# Mutating a minibinder against a Bifidobacterium DNA alkylation repair protein

A helical tryptophan sat at the heart of this site on the target, a DNA alkylation repair protein from Bifidobacterium pseudolongum. Facing it was a 92-residue minibinder. All structures and binding effects here were computed, not measured in a lab.

Target sequence: MLAQLERWMQADATYTVRYAVIELMVDFLDARFDAEHLRLVGDIHSSEYYVNMARAWYFATALAKQWESIFPMLRECILDPWTHNKTIQKACESYRVTPEHKALLRSLRV

Starting binder: MSESELKEALKRLKELLARAKDLRKRYWAEPTEKVKKEVRELFAEAAELIKKIAGKKLPPEVVQATDELLEVAQDIPEEGAKEIIILYYKGQ

Here is the predicted structure of the unmutated complex.
Amino acid sequence: MLAQLERWMQADATYTVRYAVIELMVDFLDARFDAEHLRLVGDIHSSEYYVNMARAWYFATALAKQWESIFPMLRECILDPWTHNKTIQKACESYRVTPEHKALLRSLRV
Amino acid sequence: MSESELKEALKRLKELLARAKDLRKRYWAEPTEKVKKEVRELFAEAAELIKKIAGKKLPPEVVQATDELLEVAQDIPEEGAKEIIILYYKGQ
């Protein structure tokens, strides 16, 4: 009983963190953009694959919409290596990122 | 969800993903009214599938296919993609 409840609570926490990152991505990268949100998502430390996938998706979307604010985080390599490289992969796959920006990002893979 | 339902959902997700990639390419080449209508139809079908799987505990391959579909939909500059993404995460 208790171990099952703990698993459900952990899964709920994972979904909550992932949902928060997705909410920031869909609603807070245009007119309501706040650069502090980049820091908040960058400070999330999780071993959960799908949390880090959401973080990478968020940062790739930011590279398309808020290049000047997010690019220094990639240039300075402040993200963990997996999220850093996954962000670059997603941005380079996006039709919304310019060829010039894709070239810069490819040079930053670690 | 039953194993059978998950298998059907995954098959549908892969079909929708293939259509989404084709429509993304066509939209970026030329967003004709025909292409825009096909995108709206895709978004409606994706929304119906998302309603069935949202809030469920899903195996990794279904989560991955859903994420890919939503990422491709986000790349199409037609209204509706944001709402589908929110629909998936609503109630999580």
């Amino acid at each position: 009983m208790l171990a099952q409840l703990e698993r459900w609570m952990q899964a709920d926490a994972t979904y909550t963190v992932r949902y928060a990152v997705i909410e920031l991505m869909v609603d807070f990268l245009d007119a309501r953009f706040d650069a502090e949100h980049l820091r908040l998502v960058g400070d999330i430390h999780s071993s959960e694959y799908y949390v880090n996938m959401a973080r990478a998706w968020y940062f790739a979307t930011a590279l398309a919409k808020q290049w000047e604010s997010i690019f220094p985080m990639l240039r300075e390599c402040i993200l963990d290596p997996w999220t850093h490289n996954k962000t670059i992969q997603k941005a380079c796959e996006s039709y919304r990122v310019t060829p010039e920006h894709k070239a810069l990002l490819r040079s930053l893979r670690v | 969800m039953s194993e059978s339902e998950l298998k059907e959902a995954l098959k549908r997700l892969k079909e929708l993903l293939a259509r989404a990639k084709d429509l993304r390419k066509r939209y970026w080449a030329e967003p004709t009214e025909k292409v825009k209508k096909e995108v709206r139809e895709l978004f409606a079908e994706a929304a119906e599938l998302i309603k069935k799987i949202a809030g469920k505990k899903l195996p990794p391959e279904v989560v991955q296919a859903t994420d890919e579909l939503l990422e491709v939909a986000q790349d199409i500059p037609e209204e509706g993609a944001k709402e589908i993404i929110i629909l998936y995460y609503k109630g999580q």

That tryptophan, target Trp57, lay against binder Leu70, Glu71 and Gln74 from helix 3 and Ile85 from helix 4. Binder helices 1 and 3 met the target loop spanning Ser94 to Arg96, while helix 4 covered target Ile22 and Val26. Each step mutated the incumbent, the best design so far, and only improvements were carried forward.

## Step 1: p.Lys82Tyr/p.Tyr89Trp

Predicted affinity following p.Lys82Tyr/p.Tyr89Trp fell far below that of the starting design. In binder helix 4, Tyr82 hydrogen-bonded to target Lys65 but gave up the lysine's salt bridge with target Asp27 and its packing against Val26. Binder Trp89 kept target Tyr19 and Ile22 while exchanging Arg18 for Glu23. The binder also shifted and lost contacts with the target loop, so either mutation may have done damage at a distance.

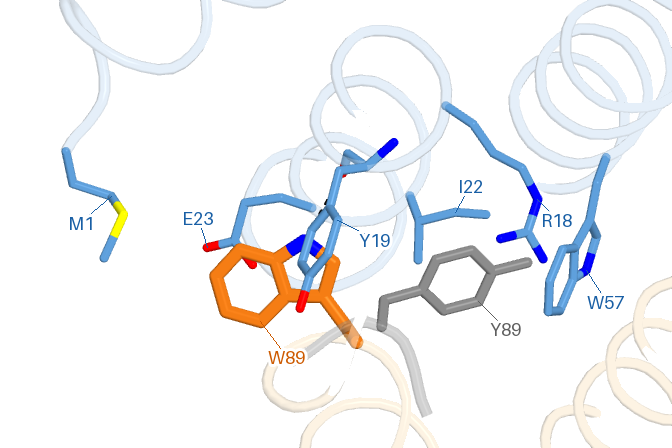
The p.Tyr89Trp site with target Arg18, Tyr19, Ile22 and Glu23, showing the old side chain in gray, the new one in orange and the target in blue. Each close-up shows one of several predicted models, with close polar atoms joined by dashes; some don't hold up in repeat predictions, and the text doesn't count them.

## Step 2: p.Arg24Trp

Relative to the incumbent, p.Arg24Trp made the modelled interaction much weaker. Arg24 in binder helix 1 had rested against target Tyr95, and the variant could not be placed reliably. A rigid indole may not have fitted where a flexible arginine did.

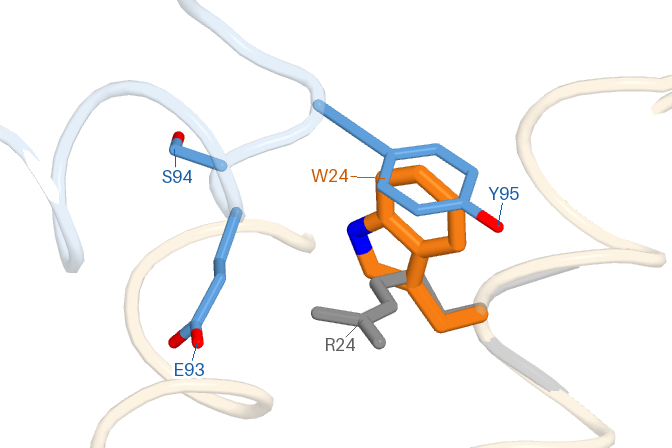
The p.Arg24Trp variant laid onto the earlier pose, beside target Glu93, Ser94 and Tyr95.

## Step 3: p.Lys57Arg/p.Tyr88Glu

With p.Lys57Arg/p.Tyr88Glu in place, the binder was predicted to roughly match the incumbent. Arg57, in a binder loop, reached target Ala11 and Tyr15, whereas the lysine had no lasting partner. Binder position 88 stayed marginal. Losses elsewhere, including the hydrogen bond from binder Gln74 to target Thr61, may have offset the gains.

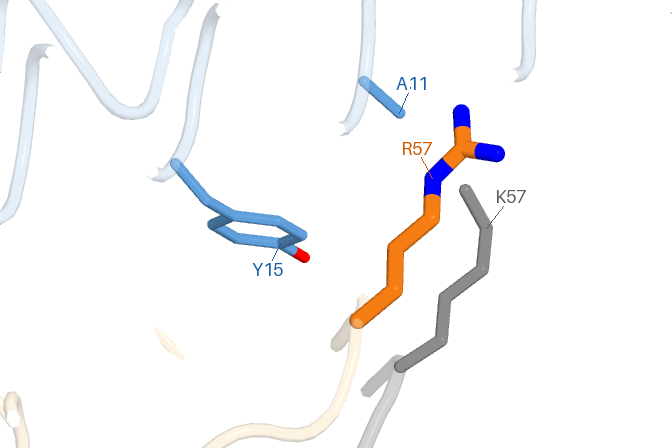
The p.Lys57Arg site with target Ala11 and Tyr15.

## Step 4: p.Lys25Trp/p.Trp28Tyr

Computed affinity after p.Lys25Trp/p.Trp28Tyr stayed near the incumbent's. Position 25 in binder helix 1 only grazed target Tyr95 with either side chain. Binder Tyr28 lost the tryptophan's contact with target Arg96 but still leaned on Tyr95, suggesting that a smaller aromatic ring sufficed.

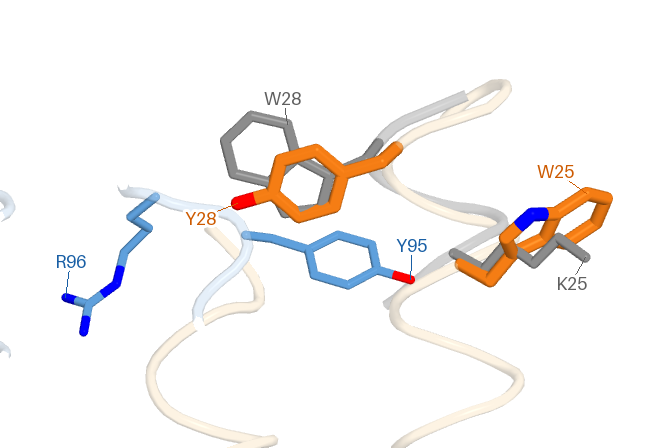
The p.Lys25Trp/p.Trp28Tyr pair with target Tyr95 and Arg96.

## Step 5: p.Glu71Arg/p.Asp75Tyr

Compared with the incumbent, p.Glu71Arg/p.Asp75Tyr greatly weakened the predicted interaction. Binder Glu71 had formed a salt bridge with target Lys90. Binder Asp75 had formed another with target Arg96, plus hydrogen bonds to Ser94 and the Tyr95 backbone. No trustworthy pose emerged for the variant, plausibly because helix 3 had lost two acids facing a positive patch.

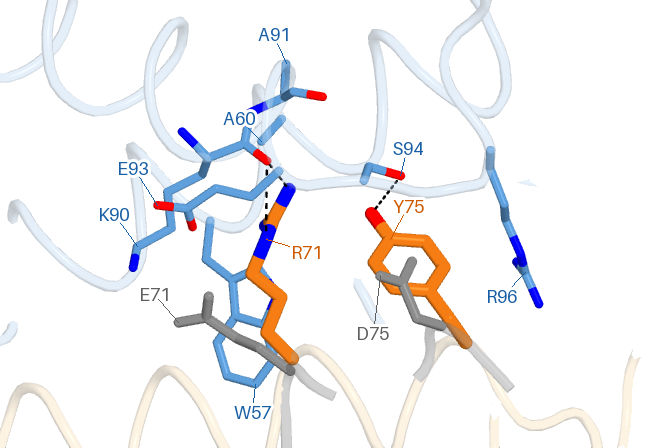
The p.Glu71Arg/p.Asp75Tyr pair with target Trp57, Lys90, Ser94 and Arg96.

## Step 6: p.Lys21Glu/p.Lys34Glu

Carrying p.Lys21Glu/p.Lys34Glu, the binder was expected to outbind the incumbent, and both mutations were kept. Neither position, in binder helices 1 and 2 respectively, touched the target consistently before or after, so contacts did not explain the gain. The added negative charge might have helped through long-range electrostatics or the binder's own fold.

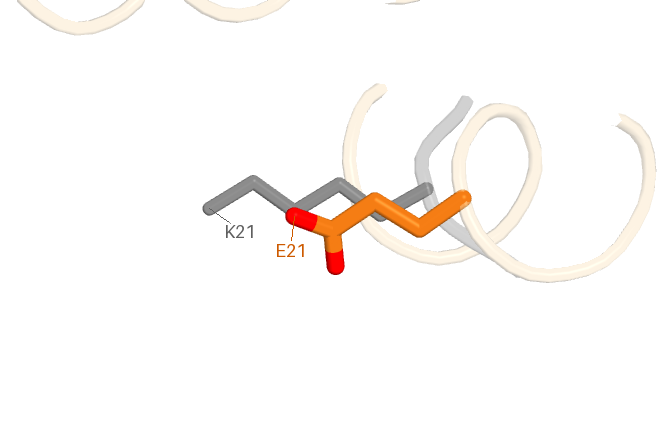
The p.Lys21Glu site, with no target residue near enough to draw.

## Step 7: p.Trp28Ile/p.Gln74Glu

Predicted affinity following p.Trp28Ile/p.Gln74Glu dropped sharply against the new incumbent. Binder Ile28 lost the tryptophan's hold on target Tyr95 and Arg96. Binder Glu74 traded hydrogen bonds with target Trp57, Thr61 and Arg96 for salt bridges with Lys65 and Arg96. Those ion pairs apparently could not repay the missing aromatic contact, the cost of stripping water from a carboxylate, or both.

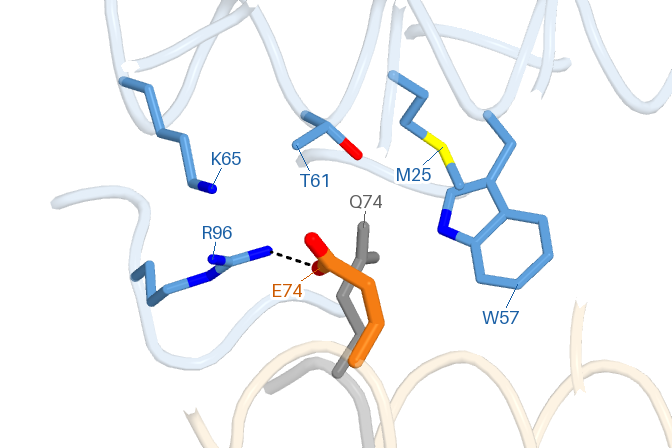
The p.Gln74Glu site with target Trp57, Thr61, Lys65 and Arg96.

## Step 8: p.Glu71Phe/p.Gln74Pro

Relative to the incumbent, p.Glu71Phe/p.Gln74Pro left the computed interaction far weaker. Binder Phe71 lay against target Trp57 and Lys90 but could not form the glutamate's salt bridge. Binder Pro74 merely brushed target Arg96 and made none of the glutamine's hydrogen bonds. Lacking a backbone NH, proline may also have distorted helix 3.

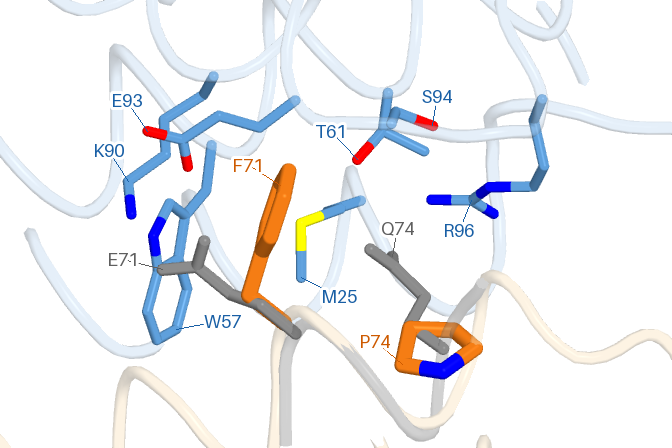
The p.Glu71Phe/p.Gln74Pro pair with target Trp57, Thr61, Lys90 and Arg96.

## Step 9: p.Gln74Tyr

With p.Gln74Tyr in place, the binder was predicted to outbind the incumbent, and it took over that role. The glutamine's hydrogen bonds to target Trp57 and Thr61 disappeared. Instead, binder Tyr74 nestled against target Met25, Val26 and Trp57, while its backbone hydrogen-bonded to target Arg96. Binder Arg24 also gained a hydrogen bond to the backbone of target Glu93, although binder Asp75 stopped packing against target Tyr95.

This was a single mutation, so the credit belonged to it. The likely reason was that the ring covered a hydrophobic patch that glutamine had left underused, which can be worth more than hydrogen bonds that water could also supply.

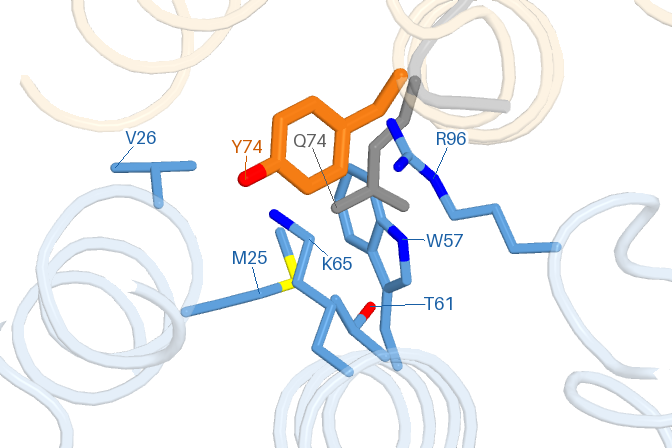
The p.Gln74Tyr site with target Met25, Val26, Trp57 and Arg96.

## Step 10: p.Ile76Lys/p.Ile85Leu

Modelled affinity after p.Ile76Lys/p.Ile85Leu decreased steeply from the incumbent's. Binder Ile76, in a loop, had only skimmed target Arg96, while binder Ile85 had sat against target Val26 and Trp57. The variant's placement was too uncertain to interpret. Leucine's different branching could have spoiled the fit, or lysine could have unsettled the loop.

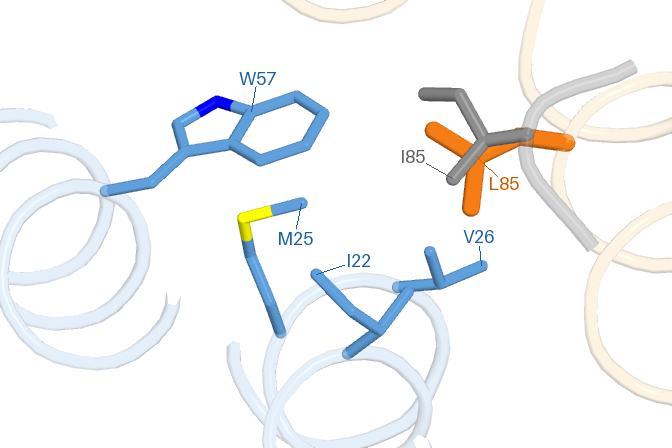
The p.Ile85Leu site with target Ile22, Met25, Val26 and Trp57.

## Step 11: p.Ile86Val/p.Gln92Ser

Against the incumbent, p.Ile86Val/p.Gln92Ser made the predicted interaction neither clearly stronger nor weaker. Binder Ile86 had packed against target Tyr19 and Val26, which the shorter valine scarcely reached. The binder's terminal residue stayed at the fringe of target Tyr15 and Arg18. Neither position seemed to carry much load.

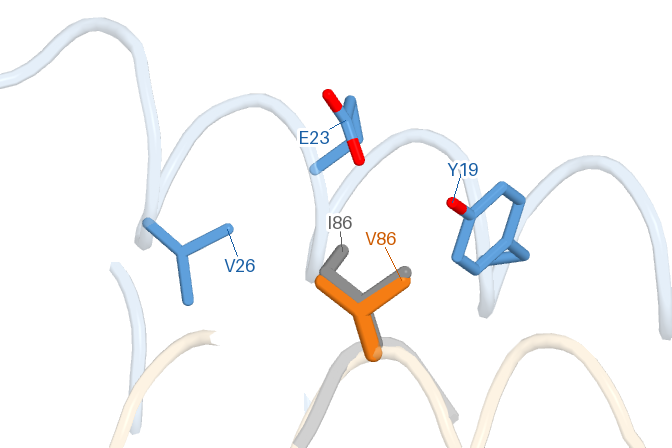
The p.Ile86Val site with target Tyr19, Glu23 and Val26.

## Step 12: p.Arg24Pro/p.Ile85Val

With p.Arg24Pro/p.Ile85Val, the binder was expected to underperform the incumbent. Binder Pro24 still met target Tyr95, but it lost the hydrogen bond to the Glu93 backbone and may have strained helix 1. Binder Val85 retained target Trp57 but no longer reached Val26. Either mutation could have accounted for the decline.

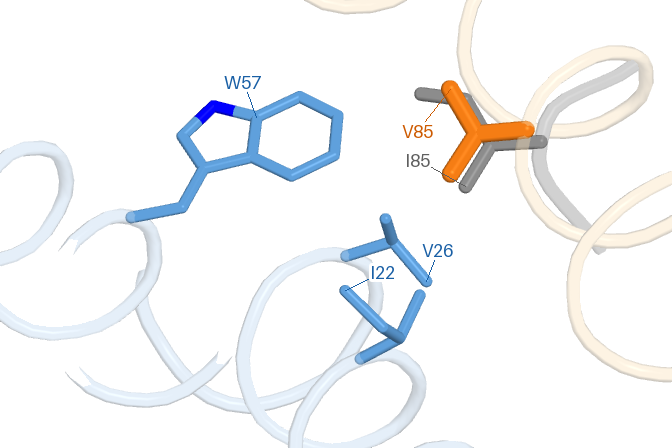
The p.Ile85Val site with target Ile22, Val26 and Trp57.

## Step 13: p.Trp28Asp/p.Lys82Arg

Computed affinity following p.Trp28Asp/p.Lys82Arg sank far below the incumbent's. Binder Asp28 still touched target Tyr95 but lost Arg96. Binder Arg82 preserved the salt bridge with target Asp27 without the lysine's packing against Val26. Replacing a broad ring with a small acid looked the likelier cause, though the mutations were not tested separately.

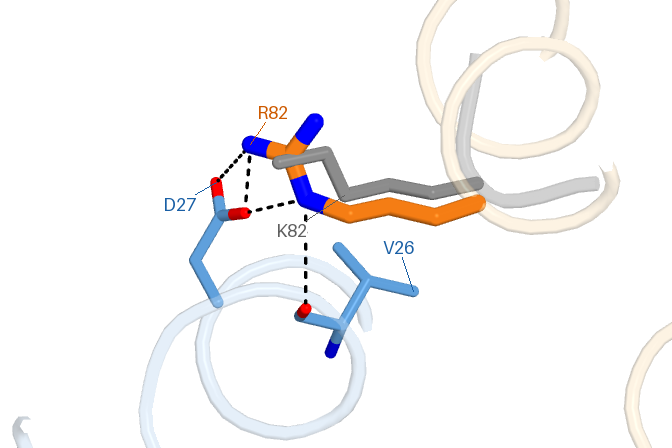
The p.Lys82Arg site with target Val26 and Asp27.

## Step 14: p.Arg24Ile/p.Tyr89Asp

Relative to the incumbent, p.Arg24Ile/p.Tyr89Asp weakened the modelled interaction. Binder Ile24 stayed against target Tyr95, but its side chain could not hydrogen-bond to target Glu93. Binder Asp89 formed a salt bridge with target Arg18 in place of the tyrosine's packing across Arg18, Ile22 and Trp57, and binder Ile85 slipped off target Val26. An ion pair was probably poor compensation for those losses.

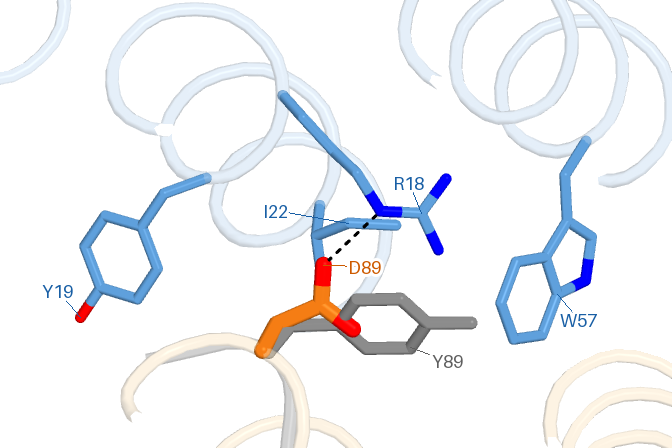
The p.Tyr89Asp site with target Arg18, Tyr19, Ile22 and Trp57.

## Step 15: p.Glu21Lys/p.Asp22Glu

With p.Glu21Lys/p.Asp22Glu in place, the binder was predicted to be about level with the incumbent. Neither helix 1 position had a stable target partner before or after. Restoring binder Lys21 at no evident cost hinted that Glu34 mattered more in step 6, but the accompanying mutation left that unproven.

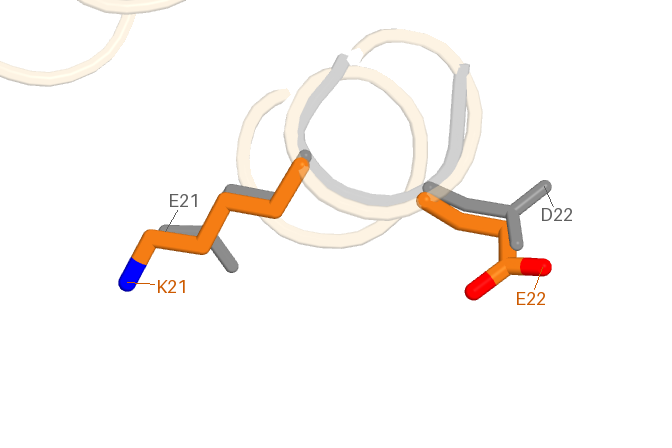
The p.Glu21Lys/p.Asp22Glu pair, with no target residue close enough to show.

## Step 16: p.Ile86Leu

Predicted affinity following p.Ile86Leu was maintained at about the incumbent's level. Binder Leu86 kept the contacts with target Tyr19 and Val26 and added Glu23. Together with step 11, this suggested a position tolerant of different aliphatic shapes.

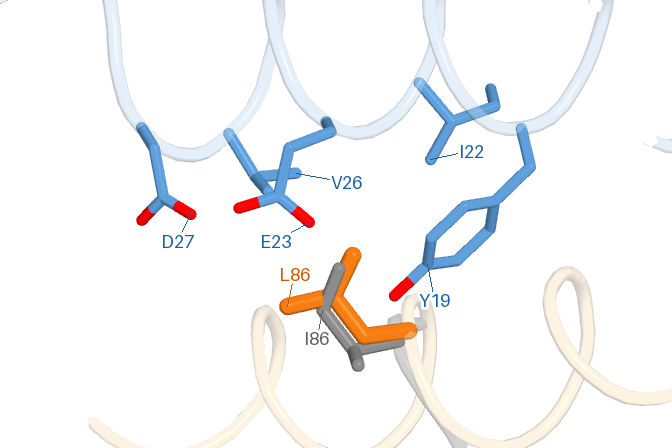
The p.Ile86Leu site with target Tyr19, Glu23 and Val26.

## Step 17: p.Trp28Tyr

Compared with the incumbent, p.Trp28Tyr left the computed interaction essentially unchanged. As in step 4, binder Tyr28 held target Tyr95 and let go of Arg96, so the latter contact looked dispensable. The variants carrying isoleucine or aspartate here may instead have suffered from lacking a ring, although each had a second mutation.

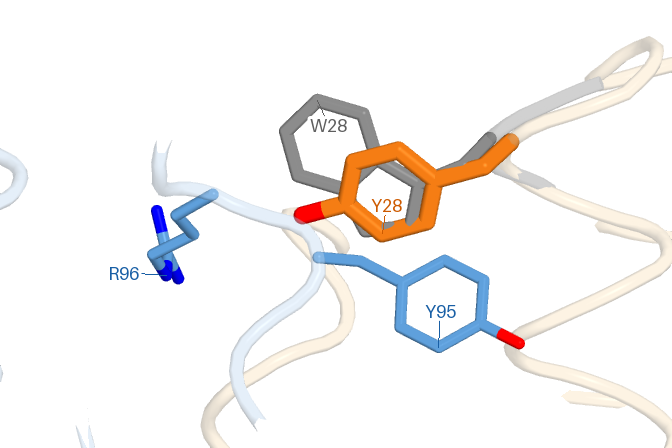
The p.Trp28Tyr site with target Tyr95 and Arg96.

## The resulting design and what this target wants

The best design was the one from step 9, carrying p.Lys21Glu/p.Lys34Glu/p.Gln74Tyr. It was predicted to bind far better than the start, with a confidently modelled interface.

Final binder: MSESELKEALKRLKELLARAEDLRKRYWAEPTEEVKKEVRELFAEAAELIKKIAGKKLPPEVVQATDELLEVAYDIPEEGAKEIIILYYKGQ

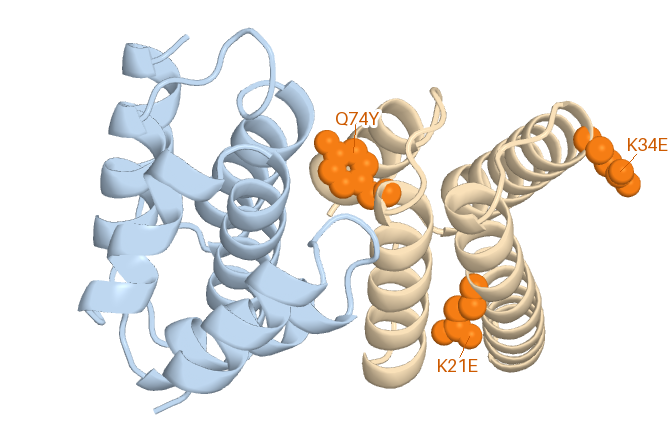
The whole final complex, with the target in pale blue, the binder in pale orange and the side chains that differ from the start as orange spheres.

At the centre, the predictions favored hydrophobic cover over target Ile22, Met25, Val26 and Trp57, supplied by binder Tyr74, Ile85 and Tyr89. Tyr74 had the cleanest support, since it was tested alone. Beside target Tyr95, they favored an aromatic ring at binder position 28, either tryptophan or tyrosine, and arginine at position 24.

Around that core, they favored complementary charges: binder Glu71 for target Lys90, binder Asp75 for target Arg96, and binder Lys82 for target Asp27. That evidence came from double mutations, as did the benefit of glutamates away from the interface. Binder position 86 accepted isoleucine, leucine or valine.

The predictions argued against tryptophan at binder position 24. They also disfavored variants that put proline in interface helices, removed the helix 3 acids, reshaped Ile85, or placed acids at binder positions 28, 74 or 89, though paired mutations shared the blame in each case. New salt bridges did not rescue designs that gave up aromatic packing.